Side-chain swaps in a minibinder against bacterial single-stranded DNA-binding protein

The target is bacterial single-stranded DNA-binding protein.

Target sequence: MVNINSVVVVGRVGQDPEMKYFESGKIKTTFSVAVNRWDSRTKEEATDWFNIEVWDKQAEVAGEWVKKGRMVGIEGRLAVSKWKGPDGEENERYFIRCSNVRLMGSKKEEA

Starting binder sequence: SVYLSRAEQVQNYQEIGQILRARERYLIRQLREARRAGDAEAAEDYRKELAIHWRLMREWERWFQEFLASQ

Folding the sequences together gives this model.
């Protein structure tokens, strides 16, 4: 049986990225991407927000080049993070585990 | 400090362009199929989706043209 999990989104960055460095030497960068669409049920334009997680080499690139408002292309897979809260409740959060970040614009556009 | 070369940036613009054009072709096909089926409501929904998509494509084009001109 072939398992396929592939997601591609193109949208705009919602806020500047957060970088995290781990003891193992691994690096993670996270940010959100807004994607506009037509909602056929409400007959209105809607915005979907996607949480992006990028690791290691591409995390360094994303950490320096991703900026609020910048257009980006994201290729990856749909994934879920699960944890228990302080009272033992189970939580989950869906995100895109990014394999390729396609950055547009330049570093000098920061101002 | 991490650098993206100009060649890498051109490639990123081009690959996003390919993705945007592939989705545009898909939406046009869906709109055409809805019209042939006489499904006016579906056709209008696809037309609205296509308009939003064209807005994104125009922004991508503007960014790419500004990038190309920035030498």
């Amino acid at each position: 049986m072939v398992n396929i999990n592939s997601v591609v989104v193109v949208g705009r960055v919602g806020q500047d990225p957060e970088m995290k460095y781990f003891e193992s030497g691994k690096i993670k960068t996270t940010f959100s991407v807004a994607v506009n669409r037509w909602d056929s049920r409400t007959k209105e334009e809607a915005t979907d927000w996607f949480n992006i997680e990028v690791w290691d080499k591409q995390a360094e690139v994303a950490g320096e080049w991703v900026k609020k408002g910048r257009m980006v292309g994201i290729e990856g897979r749909l994934a879920v993070s699960k944890w228990k809260g302080p009272d033992g409740e189970e939580n989950e959060r869906y995100f895109i585990r990014c394999s390729n970040v396609r950055l547009m614009g330049s570093k000098k556009e920061e101002a | 400090s991490v650098y993206l070369s100009r060649a890498e940036q051109v490639q990123n613009y081009q690959e996003i362009g390919q993705i945007l054009r592939a989705r545009e072709r898909y939406l046009i096909r869906q709109l055409r199929e809805a019209r042939r089926a006489g499904d006016a409501e579906a056709a209008e929904d696809y037309r609205k989706e296509l308009a939003i998509h064209w807005r994104l494509m125009r922004e991508w084009e503007r960014w790419f043209q500004e990038f190309l001109a920035s030498q």

Nothing here is measured experimentally; all structures and effects on binding are computational predictions.

The first variant is L4N, which replaces a binder loop leucine resting against target W65 and L103. The modelled interaction is about as strong as that of the starting design. The smaller, polar asparagine makes no lasting contact with the target, so the leucine's nonpolar contacts seem dispensable here. The swap is not kept.

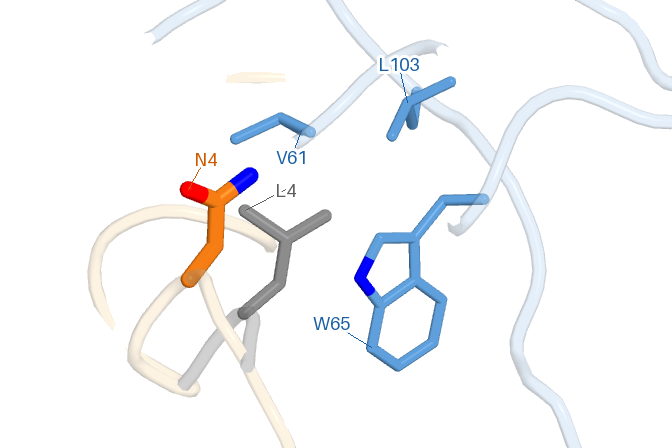
L4N near target V61, W65 and L103, with the old side chain in gray, the new one in orange and target residues in blue. In every panel, a dashed line is a polar contact in that particular model; some don't hold up in repeat predictions, and the text doesn't count them.

Y13F alters a tyrosine in the binder's first helix that lies against target M104 and hydrogen bonds to the backbone of G105. Predicted affinity hardly moves, and the tyrosine stays. Phenylalanine, lacking the hydroxyl, loses the hydrogen bond but still meets M104, which suggests that the bond adds little.

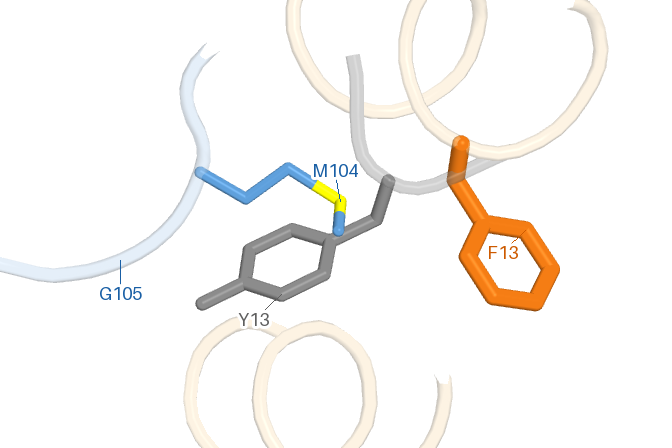
Y13F beside target M104 and G105.

In the binder's second helix, E59D shortens a glutamate that forms a salt bridge with target R12 and touches M71. Binding is predicted to be much the same, so E59 remains. Aspartate gives up M71 but sits against R12 and preserves the salt bridge. Either acid apparently reaches the arginine.

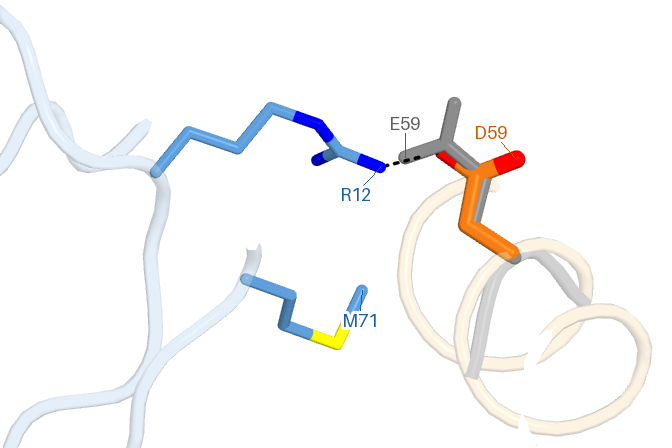
E59D with target R12 and M71.

S1A changes the binder's N-terminal serine, which hydrogen bonds to target K107. The swap is expected to leave affinity unchanged and is set aside. Alanine loses that bond and only grazes target E64. A hydrogen bond at a chain end, where water can easily compete, is probably worth little.

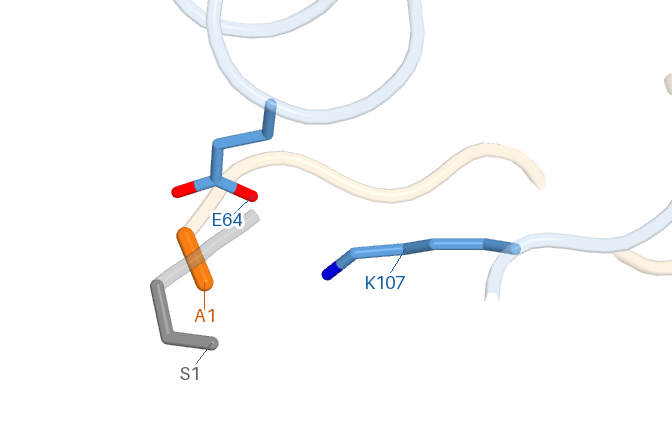
S1A near target E64 and K107.

N12H replaces a first-helix asparagine that leans on target R102 and hydrogen bonds to the backbone of L103. The swap is predicted to strengthen binding, and this variant becomes the best design so far. Histidine retains both interactions and also nestles against L103. Along the same helix, binder E15 gains close contact with target R102, and binder I19 with target V10. The imidazole ring likely offers more surface while preserving the hydrogen bond, helping the helix settle.

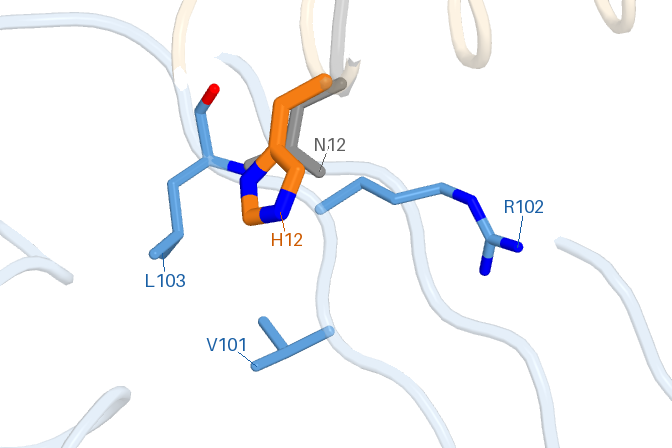
N12H alongside target V101, R102 and L103.

With H12 in place, I52Y alters a second-helix isoleucine seated among target N36, R37, W38 and E45. The modelled interaction gets weaker, and the swap is dropped. Tyrosine reaches only W38 and E45, while binder E49 loses its contacts with target R37 and W38, including a hydrogen bond to the W38 backbone. The large ring probably fits this spot poorly and disturbs the neighboring part of the helix.

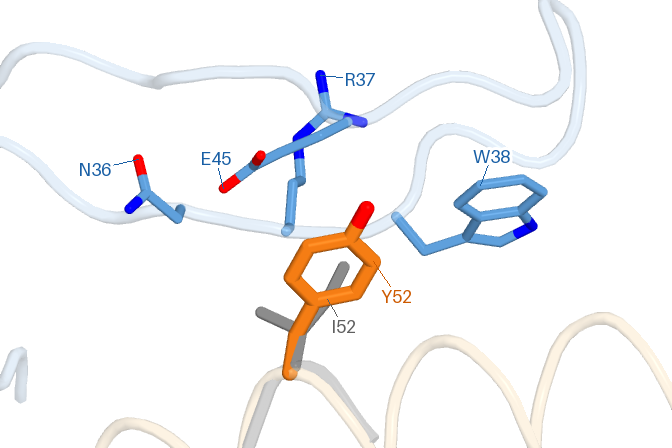
I52Y among target N36, R37, W38 and E45.

One helical turn away, K48H replaces a binder lysine lying along target W38. Expected affinity is level with the best design so far, which keeps K48. Histidine also rests on W38, so either a ring or the lysine's aliphatic stem seems able to cover the indole.

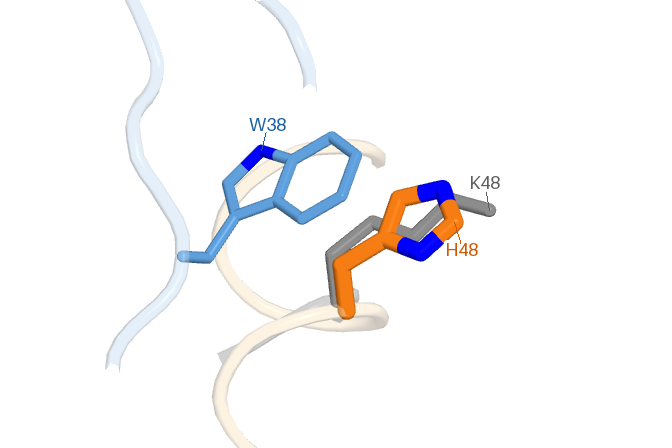
K48H next to target W38.

L4Q returns to the binder's loop leucine, which in the best design so far touches only target W65. This swap is expected to reduce affinity and is discarded. Glutamine still meets W65, and binder L56 picks up target V10, but binder V2 loses its contact with target E64 and its backbone hydrogen bond to K107, and binder H12 loses its close fit with target L103. Since asparagine was tolerated in the starting design, polarity alone is an unlikely cause; the disturbance of nearby contacts is more plausible.

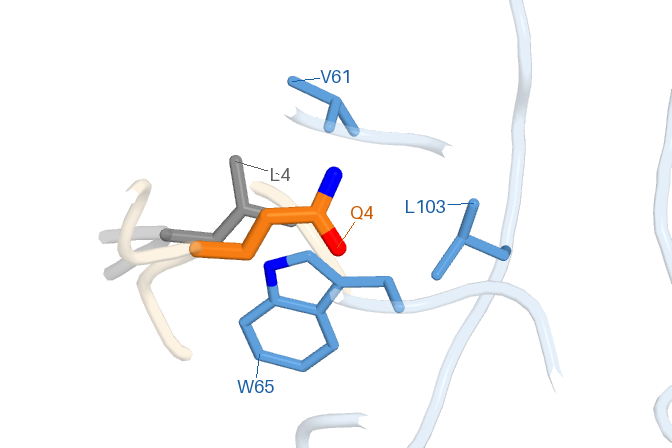
L4Q near target V61, W65 and L103.

L56N puts a polar residue in place of a second-helix leucine that contacts target M71. The model shows no clear change in binding, and L56 is retained. Asparagine leaves M71 and hydrogen bonds to target R12, perhaps trading one modest interaction for another.

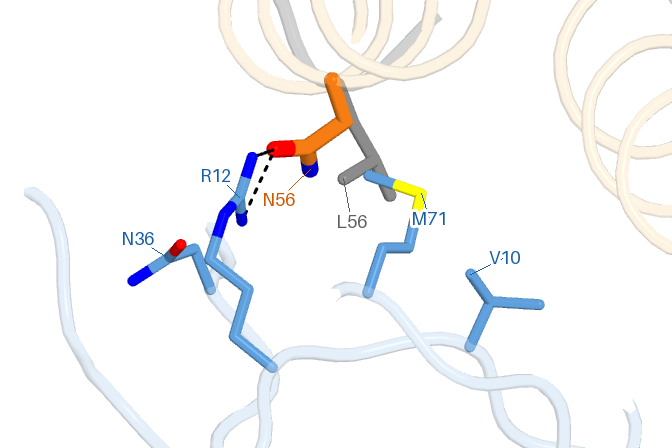
L56N with target V10, R12, N36 and M71.

V2S changes a binder loop valine that is tucked against target E60, V61 and E64, with backbone hydrogen bonds to E64, W65 and K107. Affinity is predicted to hold steady, so the valine stays. Serine merely brushes target W65 and K107, while binder L4 regains target L103. The contacts do not explain why so large a loss costs so little.

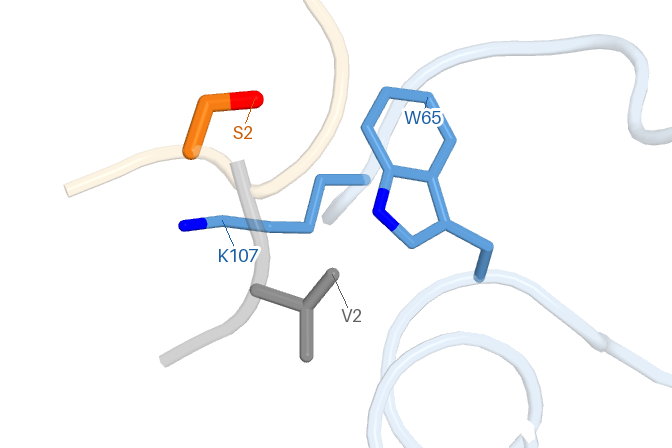
V2S near target W65 and K107, with the old binder overlaid on the new pose.

W63E replaces a second-helix tryptophan that lies against target R70 and M104. The modelled interaction gets stronger, making N12H+W63E the best design so far. Glutamate leaves R70, keeps M104 and forms a salt bridge with target R12, which binder E59 also pairs with. Binder I16 gains target V72, although E59 loses target M71 and binder R62 now sits near the like-charged target R12. The added negative charge beside that arginine likely outweighs these costs and the loss of the ring.

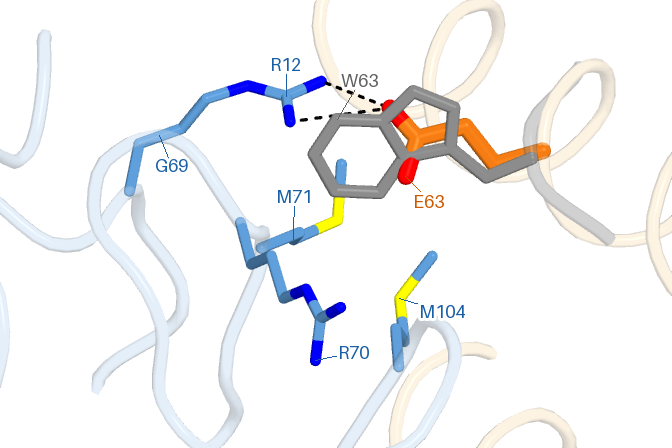
W63E with target R12, G69, R70, M71 and M104.

On this new background, H12R replaces the binder histidine that fits against target R102 and L103 and hydrogen bonds to the L103 backbone. The swap is predicted to weaken binding, so H12 stays. The arginine loses R102 and the hydrogen bond, keeping just a faint contact with L103. A long, positively charged side chain is probably repelled by R102, whereas the shorter, largely neutral asparagine and histidine can sit beside it.

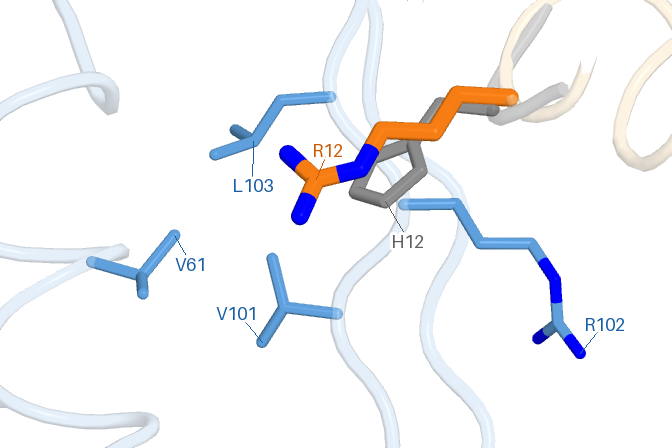
H12R near target V61, V101, R102 and L103.

Q9F alters a first-helix glutamine that touches target W65 in the best design so far. It is expected to reduce affinity sharply and is not carried forward. Phenylalanine contacts target W65, L103, M104 and G105, and binder F67 gains G105. However, binder Y13 loses its hydrogen bond to G105, and binder I16 and I19 lose target V72 and V10, respectively. The bulky ring may wedge against the target's L103 to G105 loop and shift the helix on the strands, so that more local contact gives a poorer overall fit.

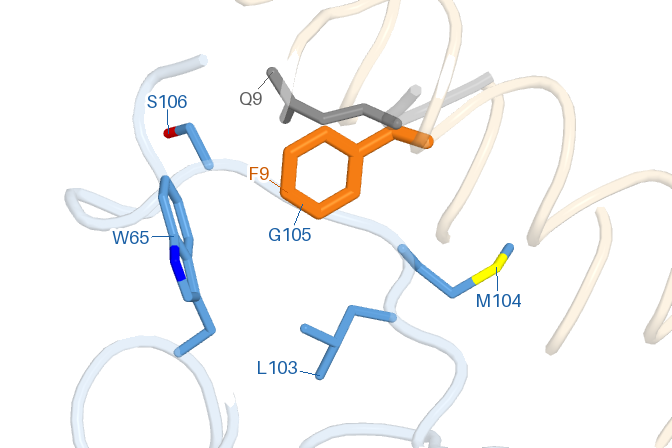
Q9F with target W65, L103, M104, G105 and S106.

Q9H tries a different ring in place of the same binder glutamine beside target W65. Modelled binding is essentially unchanged, and Q9 remains. Histidine touches only W65, and the sole loss is between binder I16 and target V72. Its smaller, more polar ring seems to avoid crowding the loop.

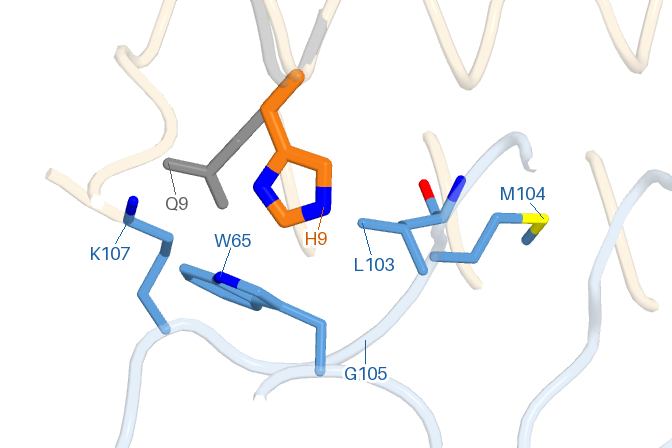
Q9H with target W65, L103, M104, G105 and K107.

E49L replaces a second-helix glutamate that contacts target R37 and W38 and hydrogen bonds to the W38 backbone. No real shift in affinity is expected, and the swap is left out. Leucine keeps only the W38 contact, where its nonpolar surface may make up for the rest. This also hints that the predicted weakening with I52Y involves more than the lost E49 contacts.

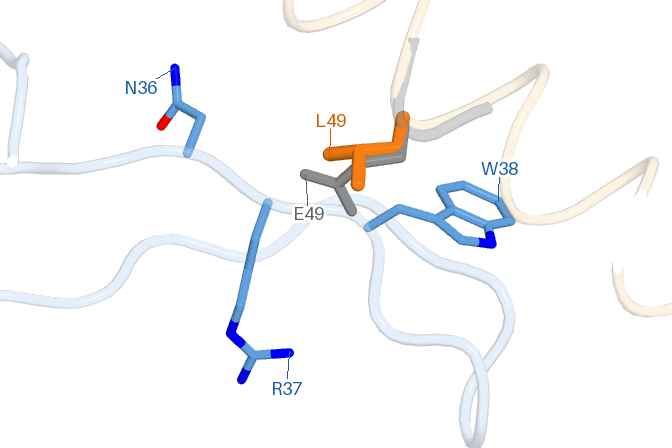
E49L beside target N36, R37 and W38.

Y13M revisits the binder tyrosine that meets target M104 and hydrogen bonds to the G105 backbone. The modelled interaction is comparable to that of the best design so far, which keeps Y13. Methionine holds M104 without the hydrogen bond. Binder I16 gains target L103 and binder F67 gains G105, while binder E63 loses M104. As with phenylalanine, nonpolar contact with M104 appears sufficient.

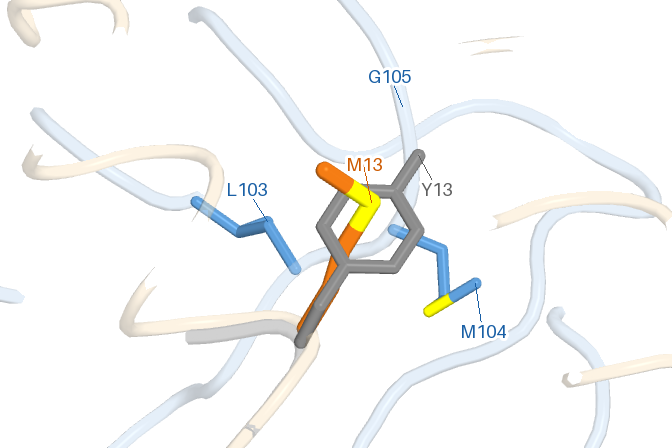
Y13M near target L103, M104 and G105.

S1K places a lysine at the binder's N-terminus, where serine hydrogen bonds to target K107. Predicted binding is neither clearly stronger nor weaker, and S1 is retained. Lysine only skims target E64 and K107, forming no salt bridge with E64. Together with S1A, this suggests that the terminal side chain matters little.

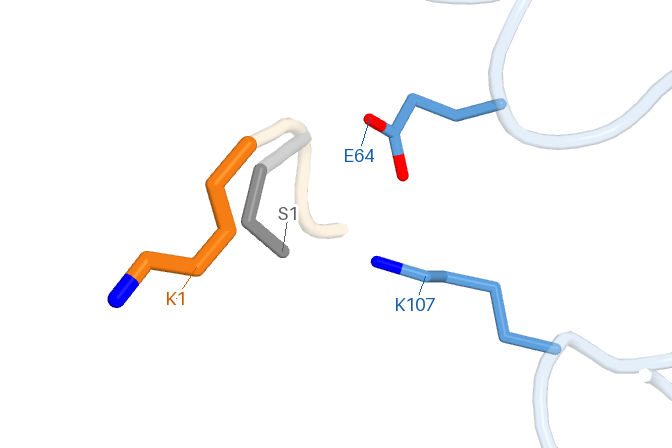
S1K near target E64 and K107.

The best design overall is N12H+W63E. It is predicted to bind much more strongly than the starting design, and its interface is modelled with confidence.

Final binder sequence: SVYLSRAEQVQHYQEIGQILRARERYLIRQLREARRAGDAEAAEDYRKELAIHWRLMREWEREFQEFLASQ

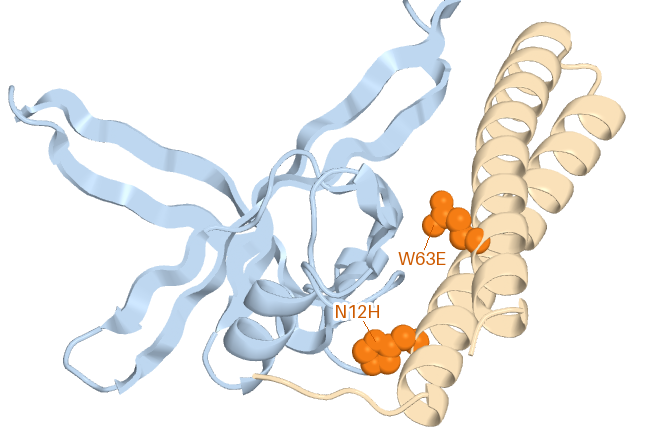
The whole final complex, with the target in pale blue, the binder in pale orange and the side chains that differ from the start as orange spheres.

Against this target, the predictions favor histidine at binder position 12, fitting against target R102 and L103 while hydrogen bonding to the backbone. They also favor glutamate at binder position 63, joining an acid at position 59 around target R12. At binder position 52, compact, nonpolar isoleucine suits target N36, R37 and W38 better than tyrosine. Binder I16, I19 and L20 cover the nonpolar strand surface around target V10, W60 lies on target M71 and M104, and E15, E41, D45 and R55 supply salt bridges, though none of these is tested by a swap.

Binder position 13 appears to need only a sizeable nonpolar side chain against target M104, and positions 1, 2, 48, 49 and 56 tolerate the swaps tried. The predictions argue against arginine at binder position 12, tyrosine at 52, glutamine at 4 and, most strongly, phenylalanine at 9, where glutamine or histidine fits. They favor added contact that leaves the neighboring interactions in place.